# Fitting a nanobody to the loops of a YjgF-like protein

How does a binder grip a surface with so few large side chains to hold? The site on this YjgF-like protein is made of loops rich in glycine and proline, with a few small polar and hydrophobic residues and a positively charged arginine and lysine. A partner has to cover exposed backbone while satisfying the polar groups it buries.

Target sequence: MSVASTHPSLSIVSTPNAPGAIGPYSQAIKVGDLLFCSGCLPVDPSTGAIPDDVAAQTKQALKNLRAVVEAGGSELGKVAKTTVFLKNMNDFLTVNKYYEDAFGDHKPARSAVEVARLPKDVLVEIECIASLK

Starting nanobody sequence: EVQLVESGGGLVQAGGSLGLSCSASGLTDKNVVLGWYRQAPGKQREFVARITYSGSTEYADTVKGRFTISRDNAKNTVYLQMNSLKPEDTAVYYCSSDSEFSPMYWGQGTLVTVSS

Residues are numbered sequentially along each chain, not by an antibody scheme. All structures and changes in binding described here are computed predictions, not measurements.

At the outset, the nanobody's framework meets the target's Ser46 and Thr47, while its three binding loops, CDR1 to CDR3, gather around the target's Gly20 to Gly23. CDR3 also reaches the target's Gly48 and Lys120. Each mutant is made from, and compared with, the best design so far, called the incumbent.

## CDR3 beside the target's Lys120

Is the F101L/M104I mutant predicted to bind more tightly than the starting design? Yes, it is, and it becomes the incumbent. In CDR3, Phe101 only grazes the target's Lys120, and its replacement, Leu101, grazes both Arg117 and Lys120. Ile104 rests on the target's Gly48 as methionine does, while the binder's Gln44 loses contact with the target's Thr47. A stiffer, branched side chain may sit well on glycine's exposed backbone, but the contacts change little and neither substitution can take sole credit.

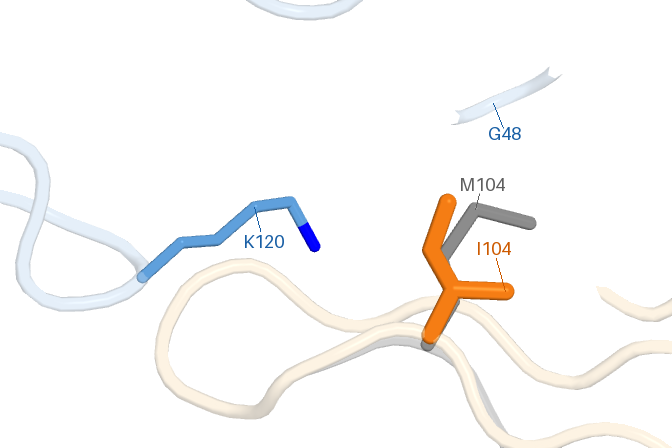
M104I is shown near the target's Gly48 and Lys120, with the old side chain in gray, the new one in orange and target residues in blue. In every panel, a dashed line is a polar contact in that particular model; the discussion ignores those that don't recur across predictions.

Does L101W reduce the binder's predicted affinity? Yes, affinity seems to decrease, so leucine stays. In place of leucine's light touches, tryptophan lies against the target's Pro119 and makes a backbone-to-backbone hydrogen bond with Lys120. The binder's Arg50 also bonds to the backbone of the target's Ala21. These added contacts do not explain the loss; perhaps the loop accommodates the large ring only at a cost.

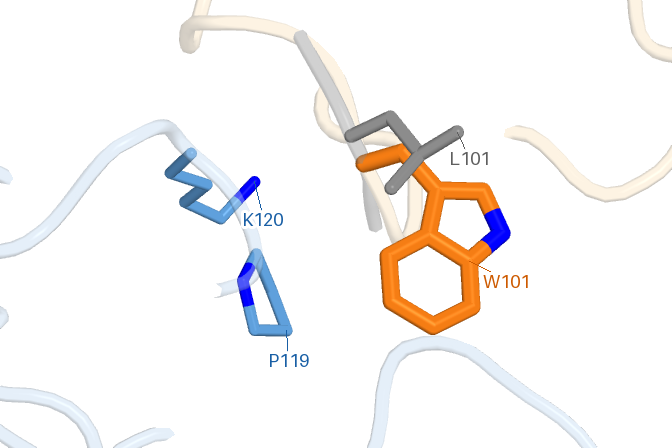
L101W is shown with the target's Pro119 and Lys120.

How would you characterise the effect of S99P/E100V? It is strongly unfavourable for predicted binding, and the mutant is dropped. In the incumbent, the backbones of Ser99 and Glu100 both hydrogen-bond to the target's Lys120, and Glu100 lies across its Ile22 and Gly23. The mutant cannot be placed reliably on the target, so its contacts are unknown. Proline and valine both restrict the backbone, which could disturb a stretch that binds through its main chain.

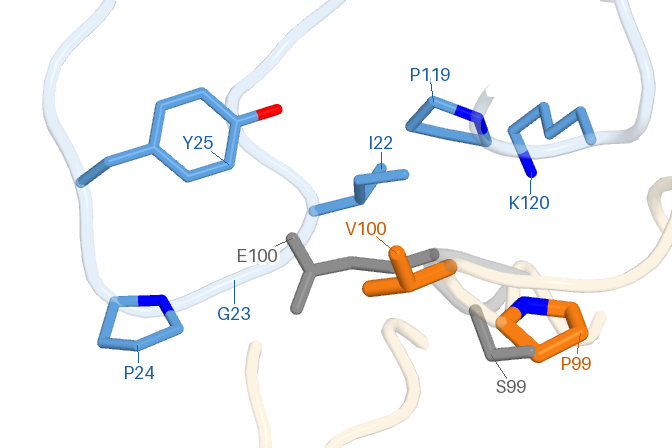
S99P/E100V is shown with the target's Ile22 to Tyr25, Pro119 and Lys120.

## CDR3 and its neighbouring loops

Which direction does predicted binding move with K30I? It stays about level, and the incumbent keeps Lys30. Neither lysine nor isoleucine at this CDR1 position makes a lasting contact with the target, which probably explains why trading a charge for a hydrocarbon matters so little.

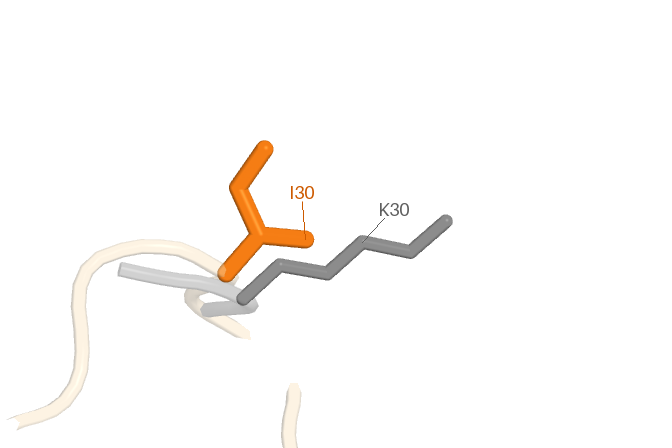
K30I is shown with no target residue close enough to be drawn.

Does D98Q/L101F loosen the binder's modelled hold on the target? Yes, the hold is greatly reduced, and neither substitution is kept. Asp98 in CDR3 sits against the target's Ile22 and forms a salt bridge with Lys120, whereas Leu101 only skims the surface. No dependable bound structure emerges for the mutant. Neutral glutamine cannot form that salt bridge, making it a likely culprit, although the phenylalanine may contribute.

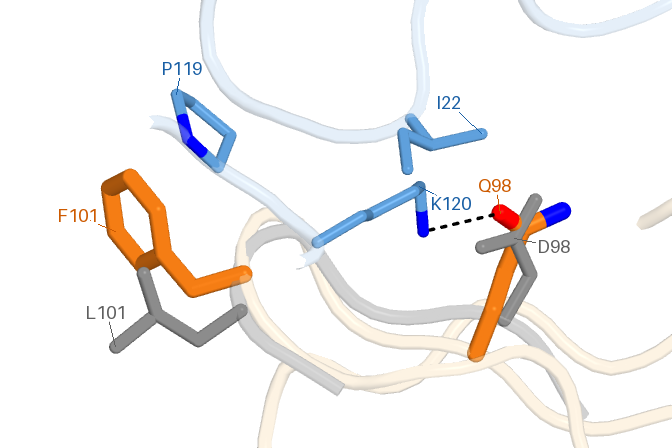
D98Q/L101F is shown with the target's Ile22, Pro119 and Lys120.

Is the V32T/L101F mutant expected to bind more tightly than the incumbent? No, predicted binding is weaker, and the incumbent stands. Position 32 in CDR1 has no consistent target contact as either valine or threonine. Phe101, like tryptophan before it, reaches the target's Pro119 and pairs backbones with Lys120, but the binder's Glu100 loses contact with the target's Gly23. The ring may shift its neighbour, though threonine could also unsettle CDR1.

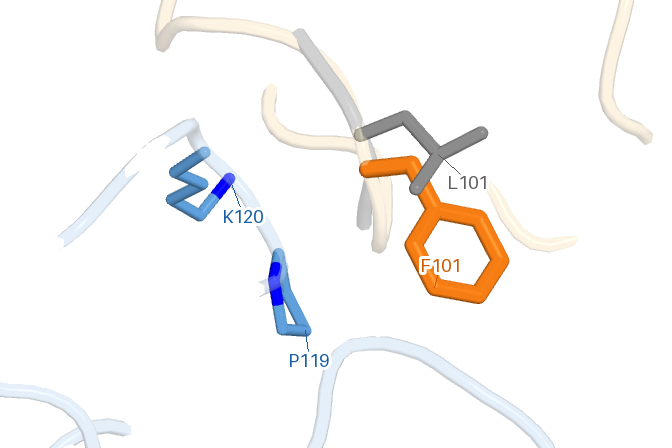
L101F is shown with the target's Pro119 and Lys120.

Does R50K/L101I lower the computed affinity? Yes, it seems to fall, so both substitutions are set aside. Arg50 in CDR2 brushes the target's Gly20, and lysine brushes Gly20, Ala21 and Ile22. Ile101 keeps leucine's faint contacts with Arg117 and Lys120. The charge at one position and the size at the other are preserved, and the contacts give no clear reason for the decline.

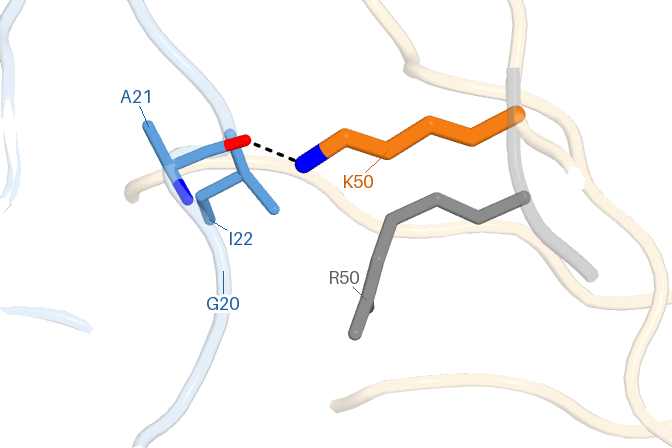
R50K is shown with the target's Gly20, Ala21 and Ile22.

What is the effect of S99E/E100I on predicted binding? Binding suffers badly, and the mutant is discarded. Its position on the target is too uncertain to tell whether the backbone bonds to Lys120, or the cover over Ile22 and Gly23, survive. The loop still has a glutamate, now one position earlier, and contains no new proline. This suggests that the placement of side chains matters here beyond their net charge.

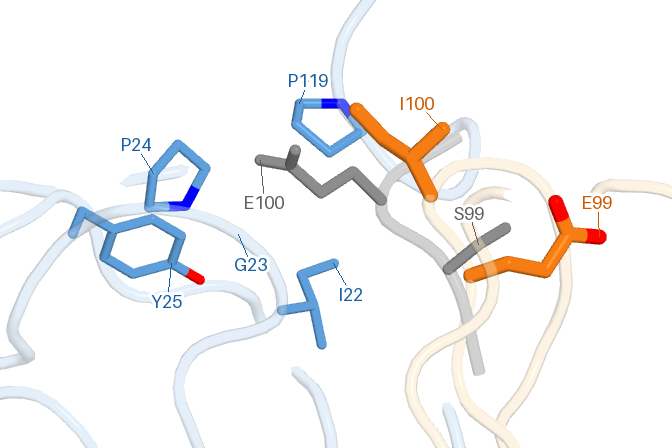
S99E/E100I is shown with the target's Ile22 to Tyr25 and Pro119.

## The rim of the interface

Which way does predicted binding go with N31Y/S102E? It goes upward, and this mutant becomes the incumbent. Asn31 in CDR1 hardly reaches the target's Ile22, whereas Tyr31 lies against Gly23 and Pro24. Glycine and proline offer the sort of shallow surface an aromatic ring covers well. Glu102 retains serine's backbone hydrogen bond to the target's Lys120 and may benefit from the nearby positive charge, though no new salt bridge appears. The binder's Arg45 loses its bond to the backbone of the target's Thr47. This pair alone cannot show how the credit divides.

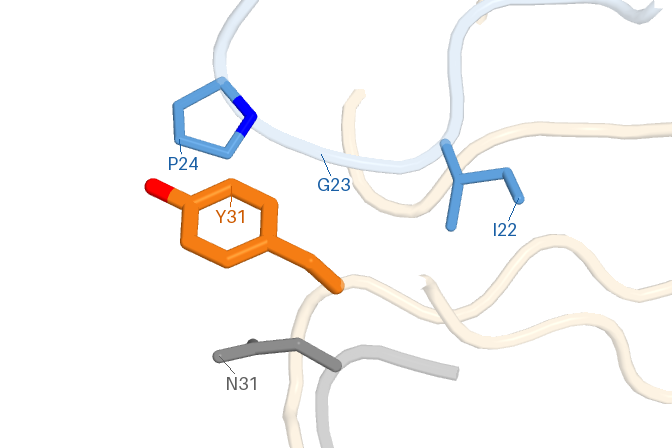
N31Y is shown with the target's Ile22, Gly23 and Pro24.

Does P103S weaken the modelled hold? No, the hold is essentially unaffected, and Pro103 stays. Proline at this CDR3 position only skims the target's Lys120, and serine skims the target's Ile50 and Lys120. Neither engages much, and the loop apparently manages without proline's rigidity.

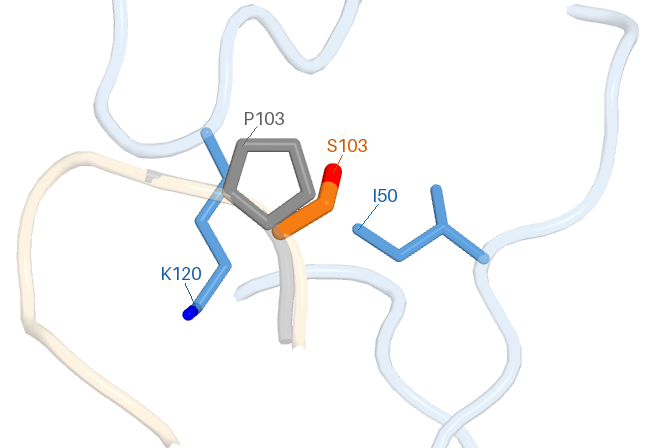
P103S is shown with the target's Ile50 and Lys120.

Is L101F on its own predicted to bind more tightly than the incumbent? No, it is predicted to bind more weakly, and leucine is retained. In this incumbent, Leu101 rests against the target's Arg117 and pairs backbones with Lys120. Phenylalanine keeps the hydrogen bond but loses the Arg117 contact. Together with the tryptophan result, this suggests that leucine's shape suits the spot better than a rigid ring does.

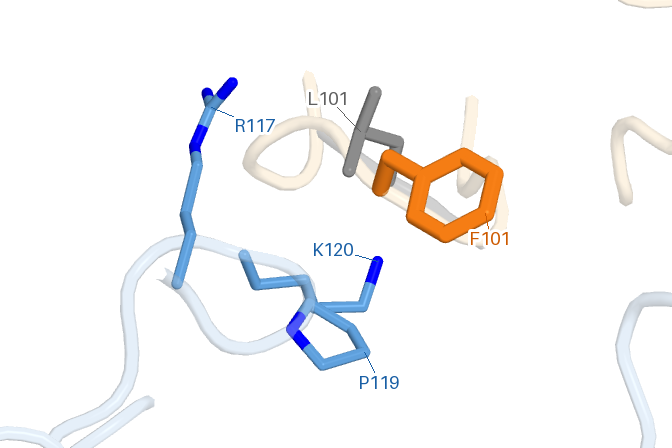
L101F is shown with the target's Arg117, Pro119 and Lys120.

Does I104T reduce predicted affinity? Yes, affinity seems to drop, so Ile104 remains. Threonine trades the packing on the target's Gly48 for a hydrogen bond to Lys120. The binder's Arg45 and Glu100 regain hydrogen bonds to the target's Thr47 and Lys120, respectively. However, Tyr31 leaves the target's Gly23 and Pro24, and the binder's Glu58 loses a contact with the target's Pro16. The nanobody seems to shift, with the new polar contacts failing to repay the lost packing.

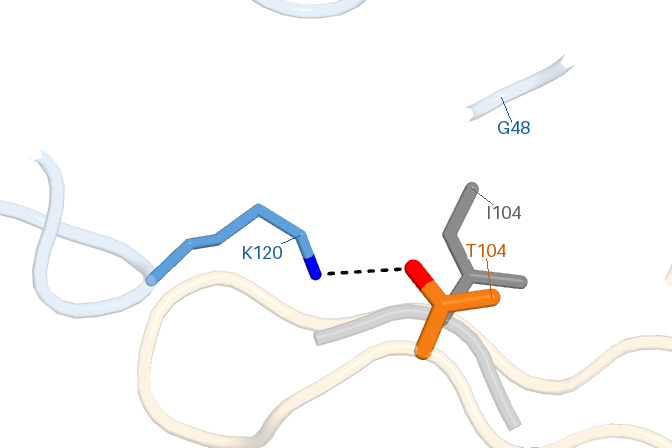
I104T is shown with the target's Gly48 and Lys120.

How would you describe the effect of Y53S? It is favourable: predicted binding improves, and the mutant takes over as incumbent. Neither tyrosine nor serine at this CDR2 position keeps in touch with the target. The only contact gained is elsewhere, between the binder's Arg45 and the backbone of the target's Thr47. The smaller residue may let the nanobody settle differently, but no direct contact explains the gain.

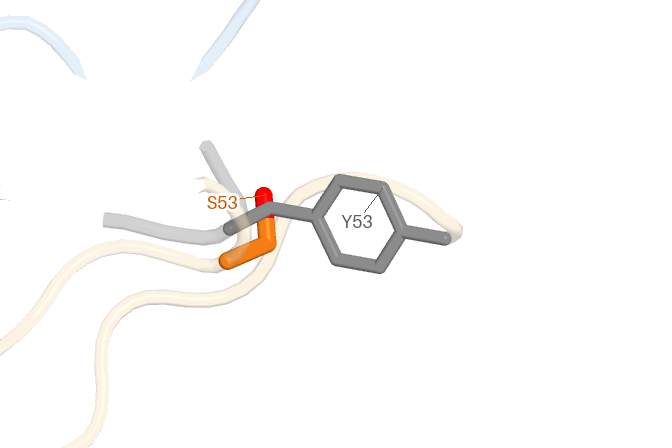
Y53S is shown with no target residue near enough to be drawn.

## Around the target's Ile22, Gly23 and Pro24

In which direction does E100K/I104Y move predicted binding? It moves sharply downward, and the incumbent is unchanged. Lys100 keeps glutamate's contact with the target's Ile22, gives up Gly23, reaches Pro119, and hydrogen-bonds to Tyr25 and the Lys120 backbone. Tyr104 touches the target's Val43 as well as Gly48, while the binder's Tyr37 loses its contact with Gly48. The binder's Arg50 gains bonds to the target's Thr15 and Ala18 backbones, and Glu58 gains one to Ser14. None of these gains explains the result. A positive charge near the target's Arg117 and Lys120 may be costly, as may the bulk at position 104.

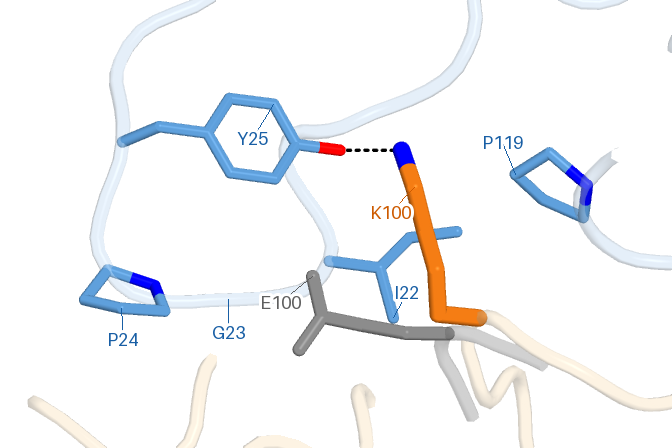
E100K is shown with the target's Ile22 to Tyr25 and Pro119.

Does Y31F/V33Y reduce the binder's expected grip? Yes, it does so by a large margin, and neither substitution is carried forward. Phe31 covers the target's Gly23 and Pro24 as tyrosine does. Val33, also in CDR1, touches only Ile22, while Tyr33 adds Gly20 and a hydrogen bond to the Ala21 backbone. Again the contacts look richer. Crowding by the larger residue at position 33 is plausible, but the missing hydroxyl at position 31 cannot be ruled out.

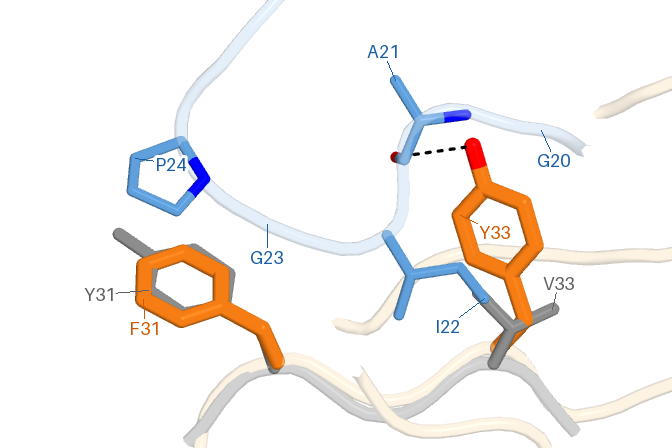
Y31F/V33Y is shown with the target's Gly20 to Pro24.

Is the E100D/L101N mutant predicted to bind more tightly than the incumbent? No, it is predicted to bind far more weakly, and it is dropped. The incumbent's Glu100 spans the target's Ile22 and Gly23, and Leu101 pairs backbones with Lys120; the mutant yields no trustworthy complex to compare. Aspartate keeps the charge but shortens the reach, while asparagine makes a hydrophobic position polar. Either could be responsible.

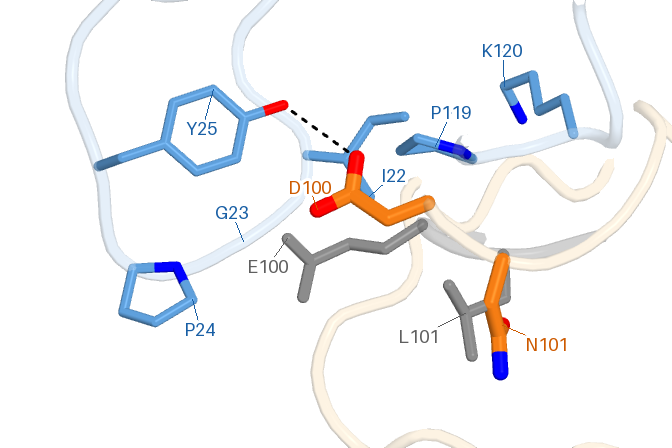
E100D/L101N is shown with the target's Ile22 to Tyr25, Pro119 and Lys120.

Does Y31N decrease the computed affinity? Yes, it seems to, and Tyr31 stays. Asparagine only brushes the target's Ile22, Gly23 and Pro24, whereas tyrosine sits firmly on the latter two. Because Glu102 is still present, this reversal isolates position 31 and supports a contribution from tyrosine in the earlier N31Y/S102E gain.

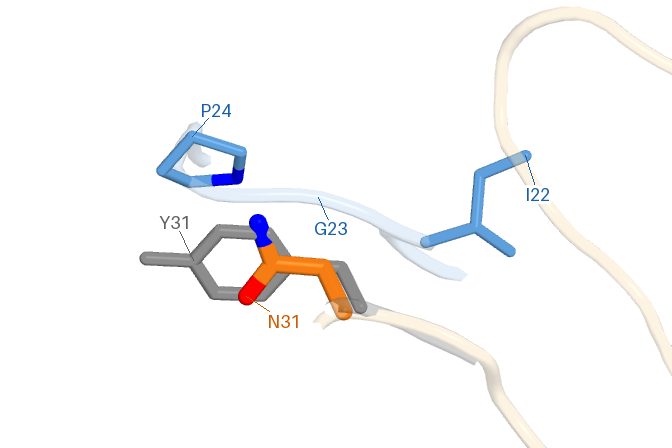
Y31N is shown with the target's Ile22, Gly23 and Pro24.

## What this target wants

The best design overall carries N31Y/Y53S/F101L/S102E/M104I. It is predicted to bind far better than the starting nanobody, and its interface is modelled with confidence.

Final sequence: EVQLVESGGGLVQAGGSLGLSCSASGLTDKYVVLGWYRQAPGKQREFVARITSSGSTEYADTVKGRFTISRDNAKNTVYLQMNSLKPEDTAVYYCSSDSELEPIYWGQGTLVTVSS

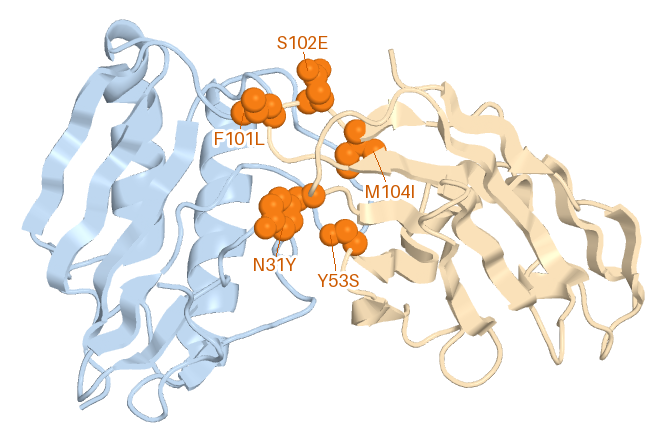
The whole final complex is shown with the target in pale blue, the binder in pale orange and the side chains that differ from the start as orange spheres.

The predictions favour a CDR3 that gathers around the target's Lys120, with a salt bridge from Asp98 and backbone hydrogen bonds from Ser99, Leu101 and Glu102. Asp98 and Glu100 also cover the target's Ile22, and Glu100 extends over Gly23. Every mutant that alters positions 98 to 100 fares much worse, although each carries two substitutions, so the cautious choice is to keep that acid, serine, acid sequence.

Around this core, the predictions favour tyrosine at binder position 31 over the target's Gly23 and Pro24, leucine at 101, and hydrophobic isoleucine at 104 over Gly48. Compact Val33 stays against Ile22, and serine is preferred to tyrosine at 53 for reasons that remain unclear. The framework's Tyr37, Arg45 and Phe47 hold the target's Ser46 to Gly48, and the binder's Glu58 meets Pro16, though none of these four is varied. Positions 30 and 103 tolerate the substitutions tried.

The predictions argue against aromatic rings at 101 and threonine at 104 and, less certainly, against bulk at 33 or 104 and a positive charge at 100. On this surface, an extra contact or hydrogen bond is by itself a poor guide to predicted binding.